Interviewer: The target is the DUF192 domain-containing protein from a Candidatus Woesearchaeota archaeon.

Target sequence: MAMKNITRKSKLAECAVMCTSPLQKARGLIFRRRIKDEAYLFIFEKEAYVPLHMLFVFFPIDVLYLDGRKKVVEMKECFAPFAFYQPQKKARYVIELPAGTVKISRTRIGDAISF

Starting minibinder: RNALEELARKLTLEEKIALMEKMGVKVYLEEKDGEQVFQFEKDGKKISPEEALEIFVEALEDYLEEREQ

Designer: Every structure and binding effect here is a computer prediction, not a measurement.

Interviewer: The first trial changes the binder's strand 2: V to L at position 37 and F to W at position 40. V37 rests on target F82, and F40 on target L55, F56 and F82. Is binding predicted to drop?

Designer: No, it's predicted to stay about level, so the starting design remains the parent sequence. L37 shifts to target A83, while W40 keeps the same partners. That greasy patch seems to accept a larger ring without rewarding it.

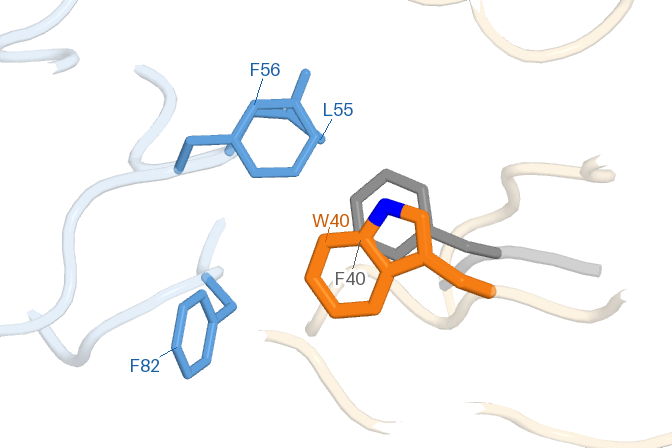
F to W at position 40 beside target L55, F56 and F82, with the old side chain gray, the new one orange and target residues blue. The close-ups each come from a single predicted structure, whose polar contacts are dashed; a bond that most other predictions lack is treated as absent in the text.

Interviewer: Next come K to A at position 10, L to M at 29, F to R at 40 and L to R at 53. K10 grazes target L23, binder L29 meets target F84, and F40 and L53 cover target L55, F56, F58 and F82 between them. How does predicted affinity compare?

Designer: It falls far short of the parent sequence, with no reliable bound structure. Two charged arginines on a hydrophobic surface are the likeliest cause, though no mutation is isolated.

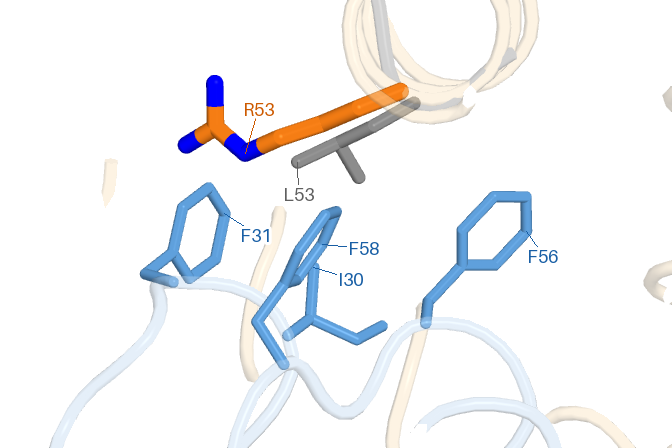
L to R at position 53, laid onto the earlier design's pose, with target I30, F31, F56 and F58.

Interviewer: Take V to A at position 37 with F to Y at 38. V37 touches target F82. F38 lies against target H53, L55 and F82, and hydrogen-bonds to F82 backbone to backbone. Does the binder stick better?

Designer: No, predicted binding is far worse, and the binder has no dependable placement. Alanine may leave too little to cover F82, but this trial can't separate that from the added hydroxyl.

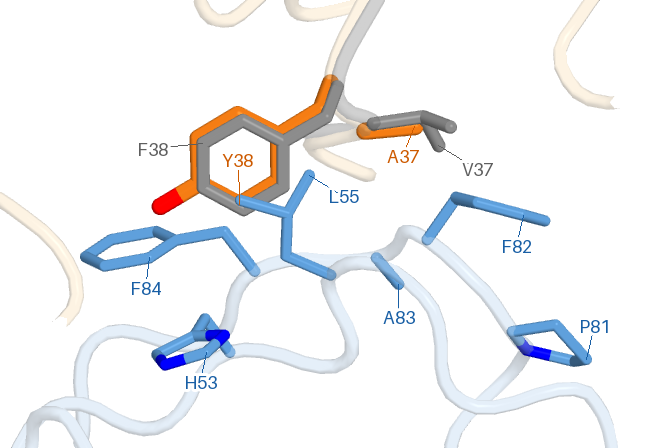
V to A at position 37 and F to Y at 38, with target H53, L55 and P81 through F84.

Interviewer: Now A to V at position 8, L to V at 13, K to L at 16 and E to D at 35. On the target, A8 touches I30, L13 touches H53 and L55, K16 touches L55, and E35 forms a salt bridge with K76. What happens to the complex's strength?

Designer: The model weakens it, so these are dropped. D35 keeps the salt bridge, but V8 and L16 make no lasting contact, V13 retains only H53, and binder E5 leaves target F31. Helices 1 and 2 probably fit less snugly, despite the greasier side chains.

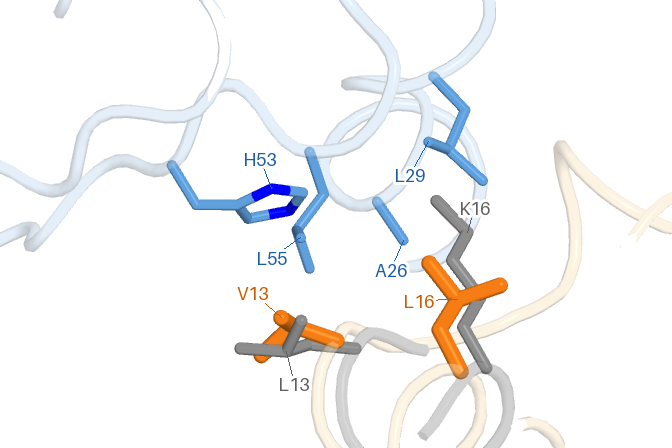
L to V at position 13 and K to L at 16, with target A26, L29, H53 and L55.

Interviewer: Starting from those same L55 and K76 contacts, do K to M at position 16 and E to Q at 35 weaken or strengthen the grip?

Designer: They're predicted to strengthen it, and both enter the parent sequence. M16 stays on L55. Q35 gives up the salt bridge, lies against target K76 and A80, and hydrogen-bonds to the backbone of target C78 and A80. An amide can donate hydrogen bonds that a carboxylate can't, and methionine offers lysine's reach without its charge. Either could explain the gain.

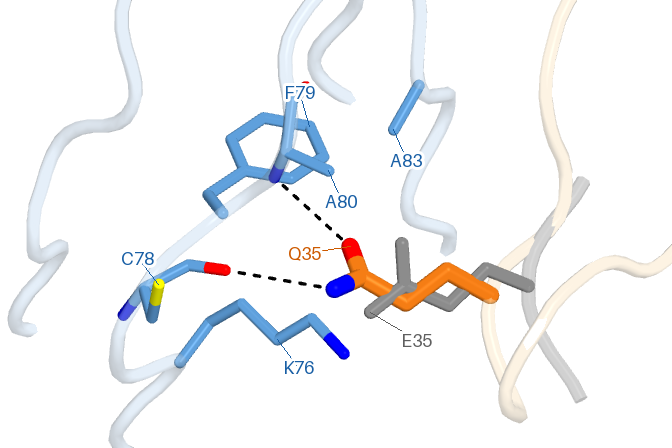
E to Q at position 35, with target K76, C78, F79, A80 and A83.

Interviewer: Assume Q to K at position 35, replacing that amide, and F to W at 56, where helix 3 meets target I30 and F56. Is binding predicted to drop?

Designer: Yes, sharply, and no convincing complex forms. Lysine would put a positive charge beside target K76, and tryptophan may be too bulky. The blame could lie with either.

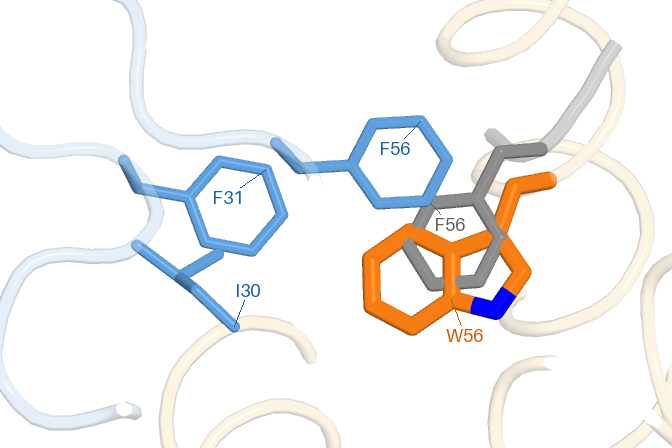
F to W at position 56, with target I30, F31 and F56.

Interviewer: This trial is P to H at position 49, in helix 3, where proline touches target F82. How does it compare with the parent sequence?

Designer: It far outperforms it in predicted affinity and is carried forward. H49 reaches both target F58 and F82, and binder L13 regains a contact with target L55 that it lost in trial 5. The flat imidazole plausibly fits against the two aromatic rings better than compact proline can.

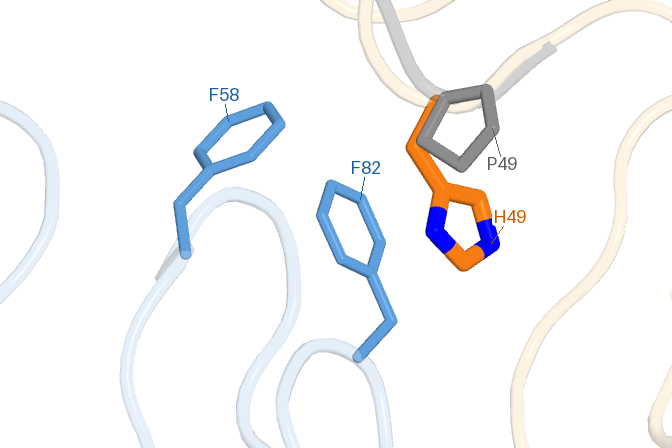
P to H at position 49, with target F58 and F82.

Interviewer: Its neighbor E50 also leans on target F58. Does E to Y at position 50 make the binder stick better?

Designer: No, predicted binding stays roughly where it was, so E50 remains. Y50 still touches F58, and binder T12 picks up target Q24. Glutamate's carbon stem may already supply the contact that matters.

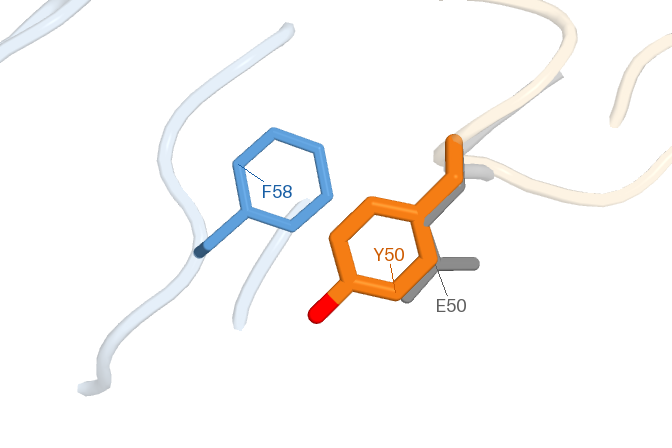
E to Y at position 50, with target F58.

Interviewer: Consider R to Y at position 9, F to Y at 38, H to F at 49 and F to Y at 56. R9 touches target G28, near the like-charged R32. F38 now contacts target L55, A83 and F84, H49 spans target F58 and F82, and binder F56 meets target I30 and F56. What does that do to the complex?

Designer: It's predicted to weaken it, and the parent sequence stands. F49 keeps both partners, but Y9 moves to target A26, Y38 loses A83, and Y56 trades I30 for target L29. Binder E5 and A8 also lose target F31 and I30. A displaced helix 1 may outweigh any relief from charge repulsion.

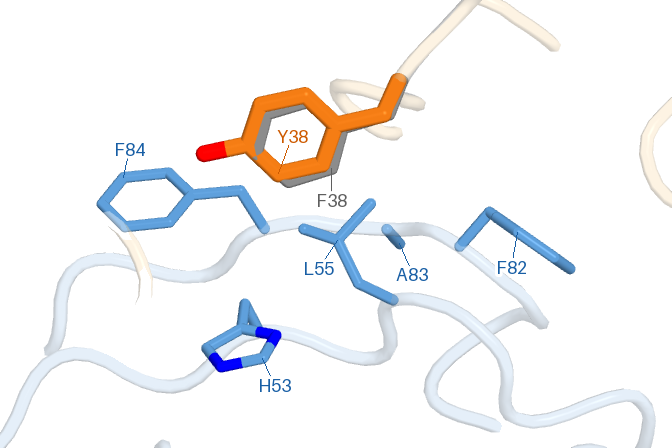
F to Y at position 38, with target H53, L55, F82, A83 and F84.

Interviewer: In helix 2, L13 contacts target H53, L55 and F84, and M20 contacts target F56. Do L to A at position 13 and M to V at 20 loosen or tighten the grip?

Designer: Neither, the predicted grip is essentially unchanged, and they aren't kept. A13 touches only H53, V20 merely brushes F56, and binder L29 leaves target F84. The lost contacts apparently contribute little.

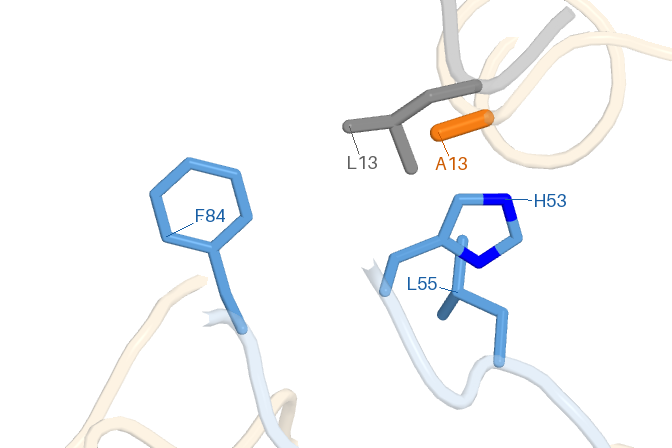
L to A at position 13, with target H53, L55 and F84.

Interviewer: Assume R to S at position 1, L to A at 13, Q to M at 36 and L to M at 53. R1 has no lasting target contact, L13 sits as before, Q36 pairs its backbone with target F84, and L53 touches target F56 and F58. Is binding predicted to drop?

Designer: No, it's predicted to rise, and all four join the parent sequence. S1 stays free, A13 keeps only H53, and M36 preserves the backbone bond. M53 adds target F31, while binder V57 loses it. A flexible methionine reaching three phenylalanines is an appealing explanation, but it isn't tested alone.

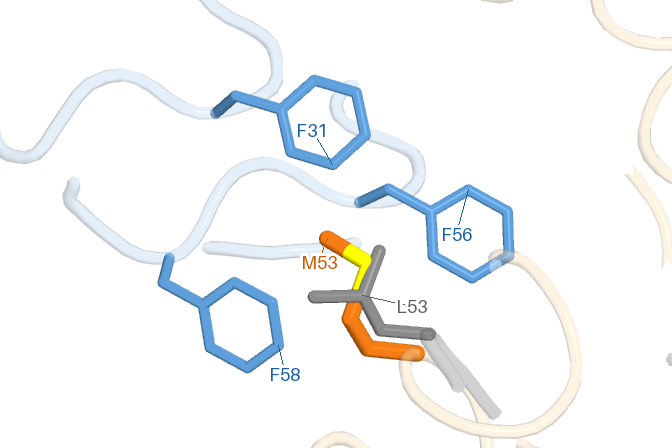
L to M at position 53, with target F31, F56 and F58.

Interviewer: I17, in helix 2, only grazes target L55. How does I to E at position 17 compare with the parent sequence?

Designer: Its predicted affinity falls far short. E17 makes no sustained target contact, but losing so faint a touch hardly explains the result. Isoleucine may support the binder's own core, where a charge would be costly.

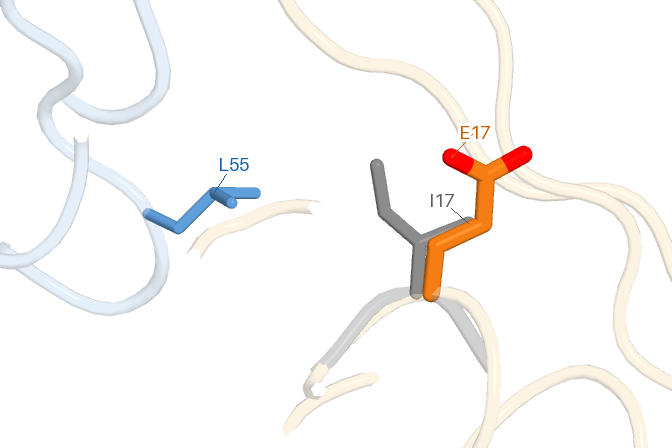
I to E at position 17, with target L55.

Interviewer: What about F to Y at position 38 alone, where the ring meets target L55, A83 and F84? Does the binder stick better?

Designer: No, predicted binding is about the same, and F38 stays. Y38 loses A83 but keeps L55, F84 and the backbone bond to target F82. The hydroxyl looks tolerable, which points toward the accompanying mutations in trials 3 and 9, although those had different parent sequences.

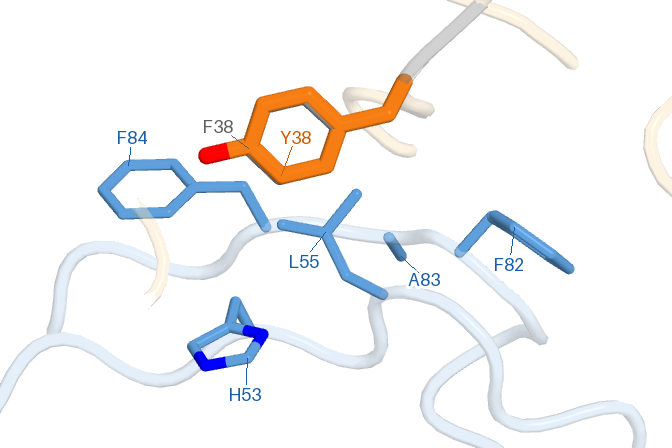
F to Y at position 38, with target H53, L55, F82, A83 and F84.

Interviewer: E5 rests on target F31, and M20 on target F56. What do E to Q at position 5 and M to R at 20 do to the complex's strength?

Designer: They're predicted to weaken it greatly, leaving no trustworthy bound arrangement. Since valine at 20 was tolerated in trial 10, I suspect arginine's charge beside F56 more than the loss of methionine. Q5 could contribute too.

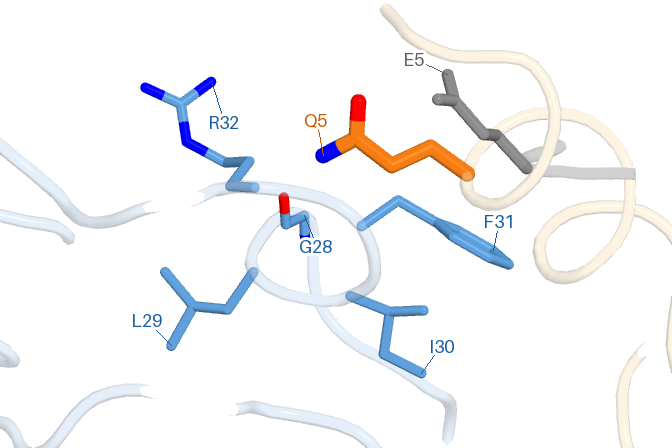
E to Q at position 5, laid onto the earlier design's pose, with target G28 through R32.

Interviewer: L4, in helix 1, just brushes target F31. Does L to V at position 4 weaken or strengthen the grip?

Designer: Neither, according to the prediction, so L4 stays. V4 is just as peripheral, and binder V57 regains F31 without evident benefit. Side-chain size seems to matter little at this edge.

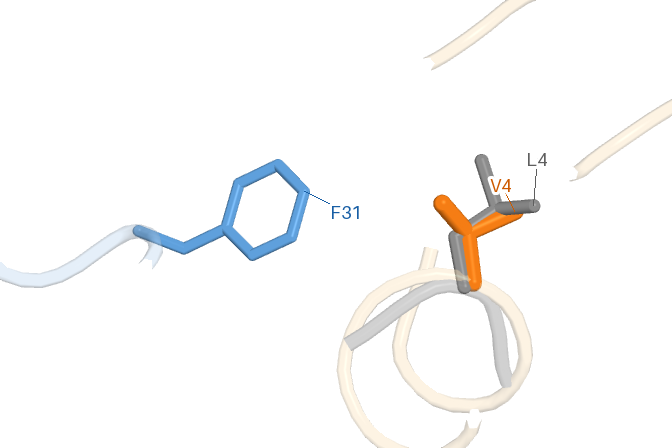
L to V at position 4, with target F31.

Interviewer: Assume L to V at position 11 and M to I at 36. L11 is a loop residue without lasting target contact, and M36 pairs its backbone with target F84. Is binding predicted to drop?

Designer: Yes, it's predicted to drop, so neither is kept. V11 still stays off the target and I36 keeps the backbone bond, so the contacts don't explain the loss.

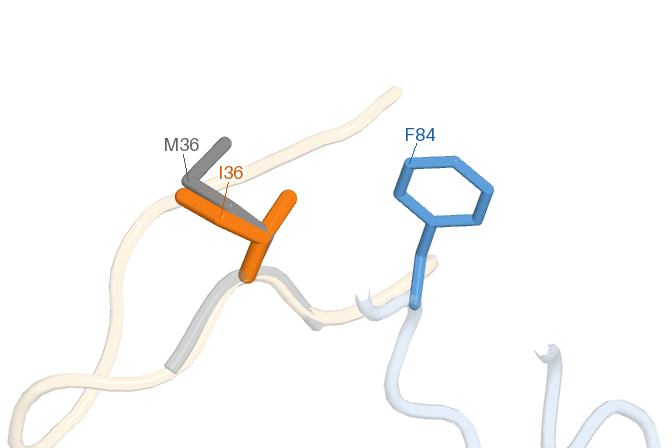
M to I at position 36, with target F84.

Interviewer: Which design comes out best overall?

Designer: The one from trial 11, predicted to bind far better than the start, with a confidently modelled interface. It carries S1, A13, M16, Q35, M36, H49 and M53.

Final sequence: SNALEELARKLTAEEMIALMEKMGVKVYLEEKDGQMVFQFEKDGKKISHEEAMEIFVEALEDYLEEREQ

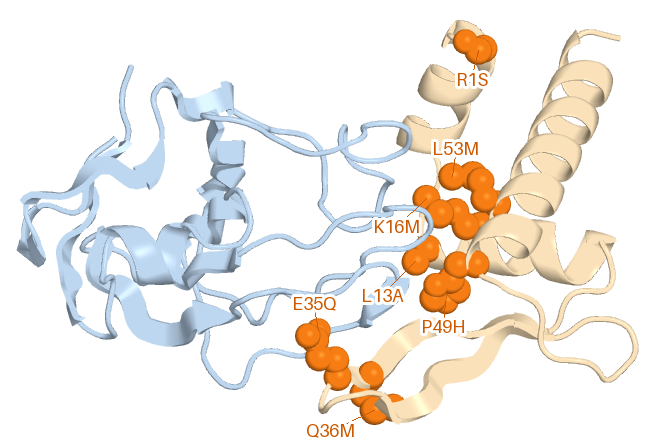
The final complex, with the target pale blue, the binder pale orange and side chains that differ from the start as orange spheres.

Interviewer: What does this target want from a binder?

Designer: The predictions favor a mostly hydrophobic face anchored by strand pairing. Binder positions 36 and 38 bond to the backbone of target F84 and F82. Aromatic rings at 38 and 40 cover target L55, F56, F82 and F84, with valine or leucine alongside at 37. Histidine at 49, against target F58 and F82, is the clearest single gain.

Methionine at 16, against target I30, H53, L55 and F56, and at 53, among the target's phenylalanines, is favored too, as is glutamine at 35 by the target's C78 and A80 backbone. Each arrived with other mutations, so that credit is shared. Positions 4, 13 and 50 look forgiving.

The predictions argue against a charge at 17. Less directly, they disfavor arginine at 20, 40 or 53, lysine at 35, alanine at 37, tryptophan at 56, and changes that pull helix 1 away from target I30 and F31.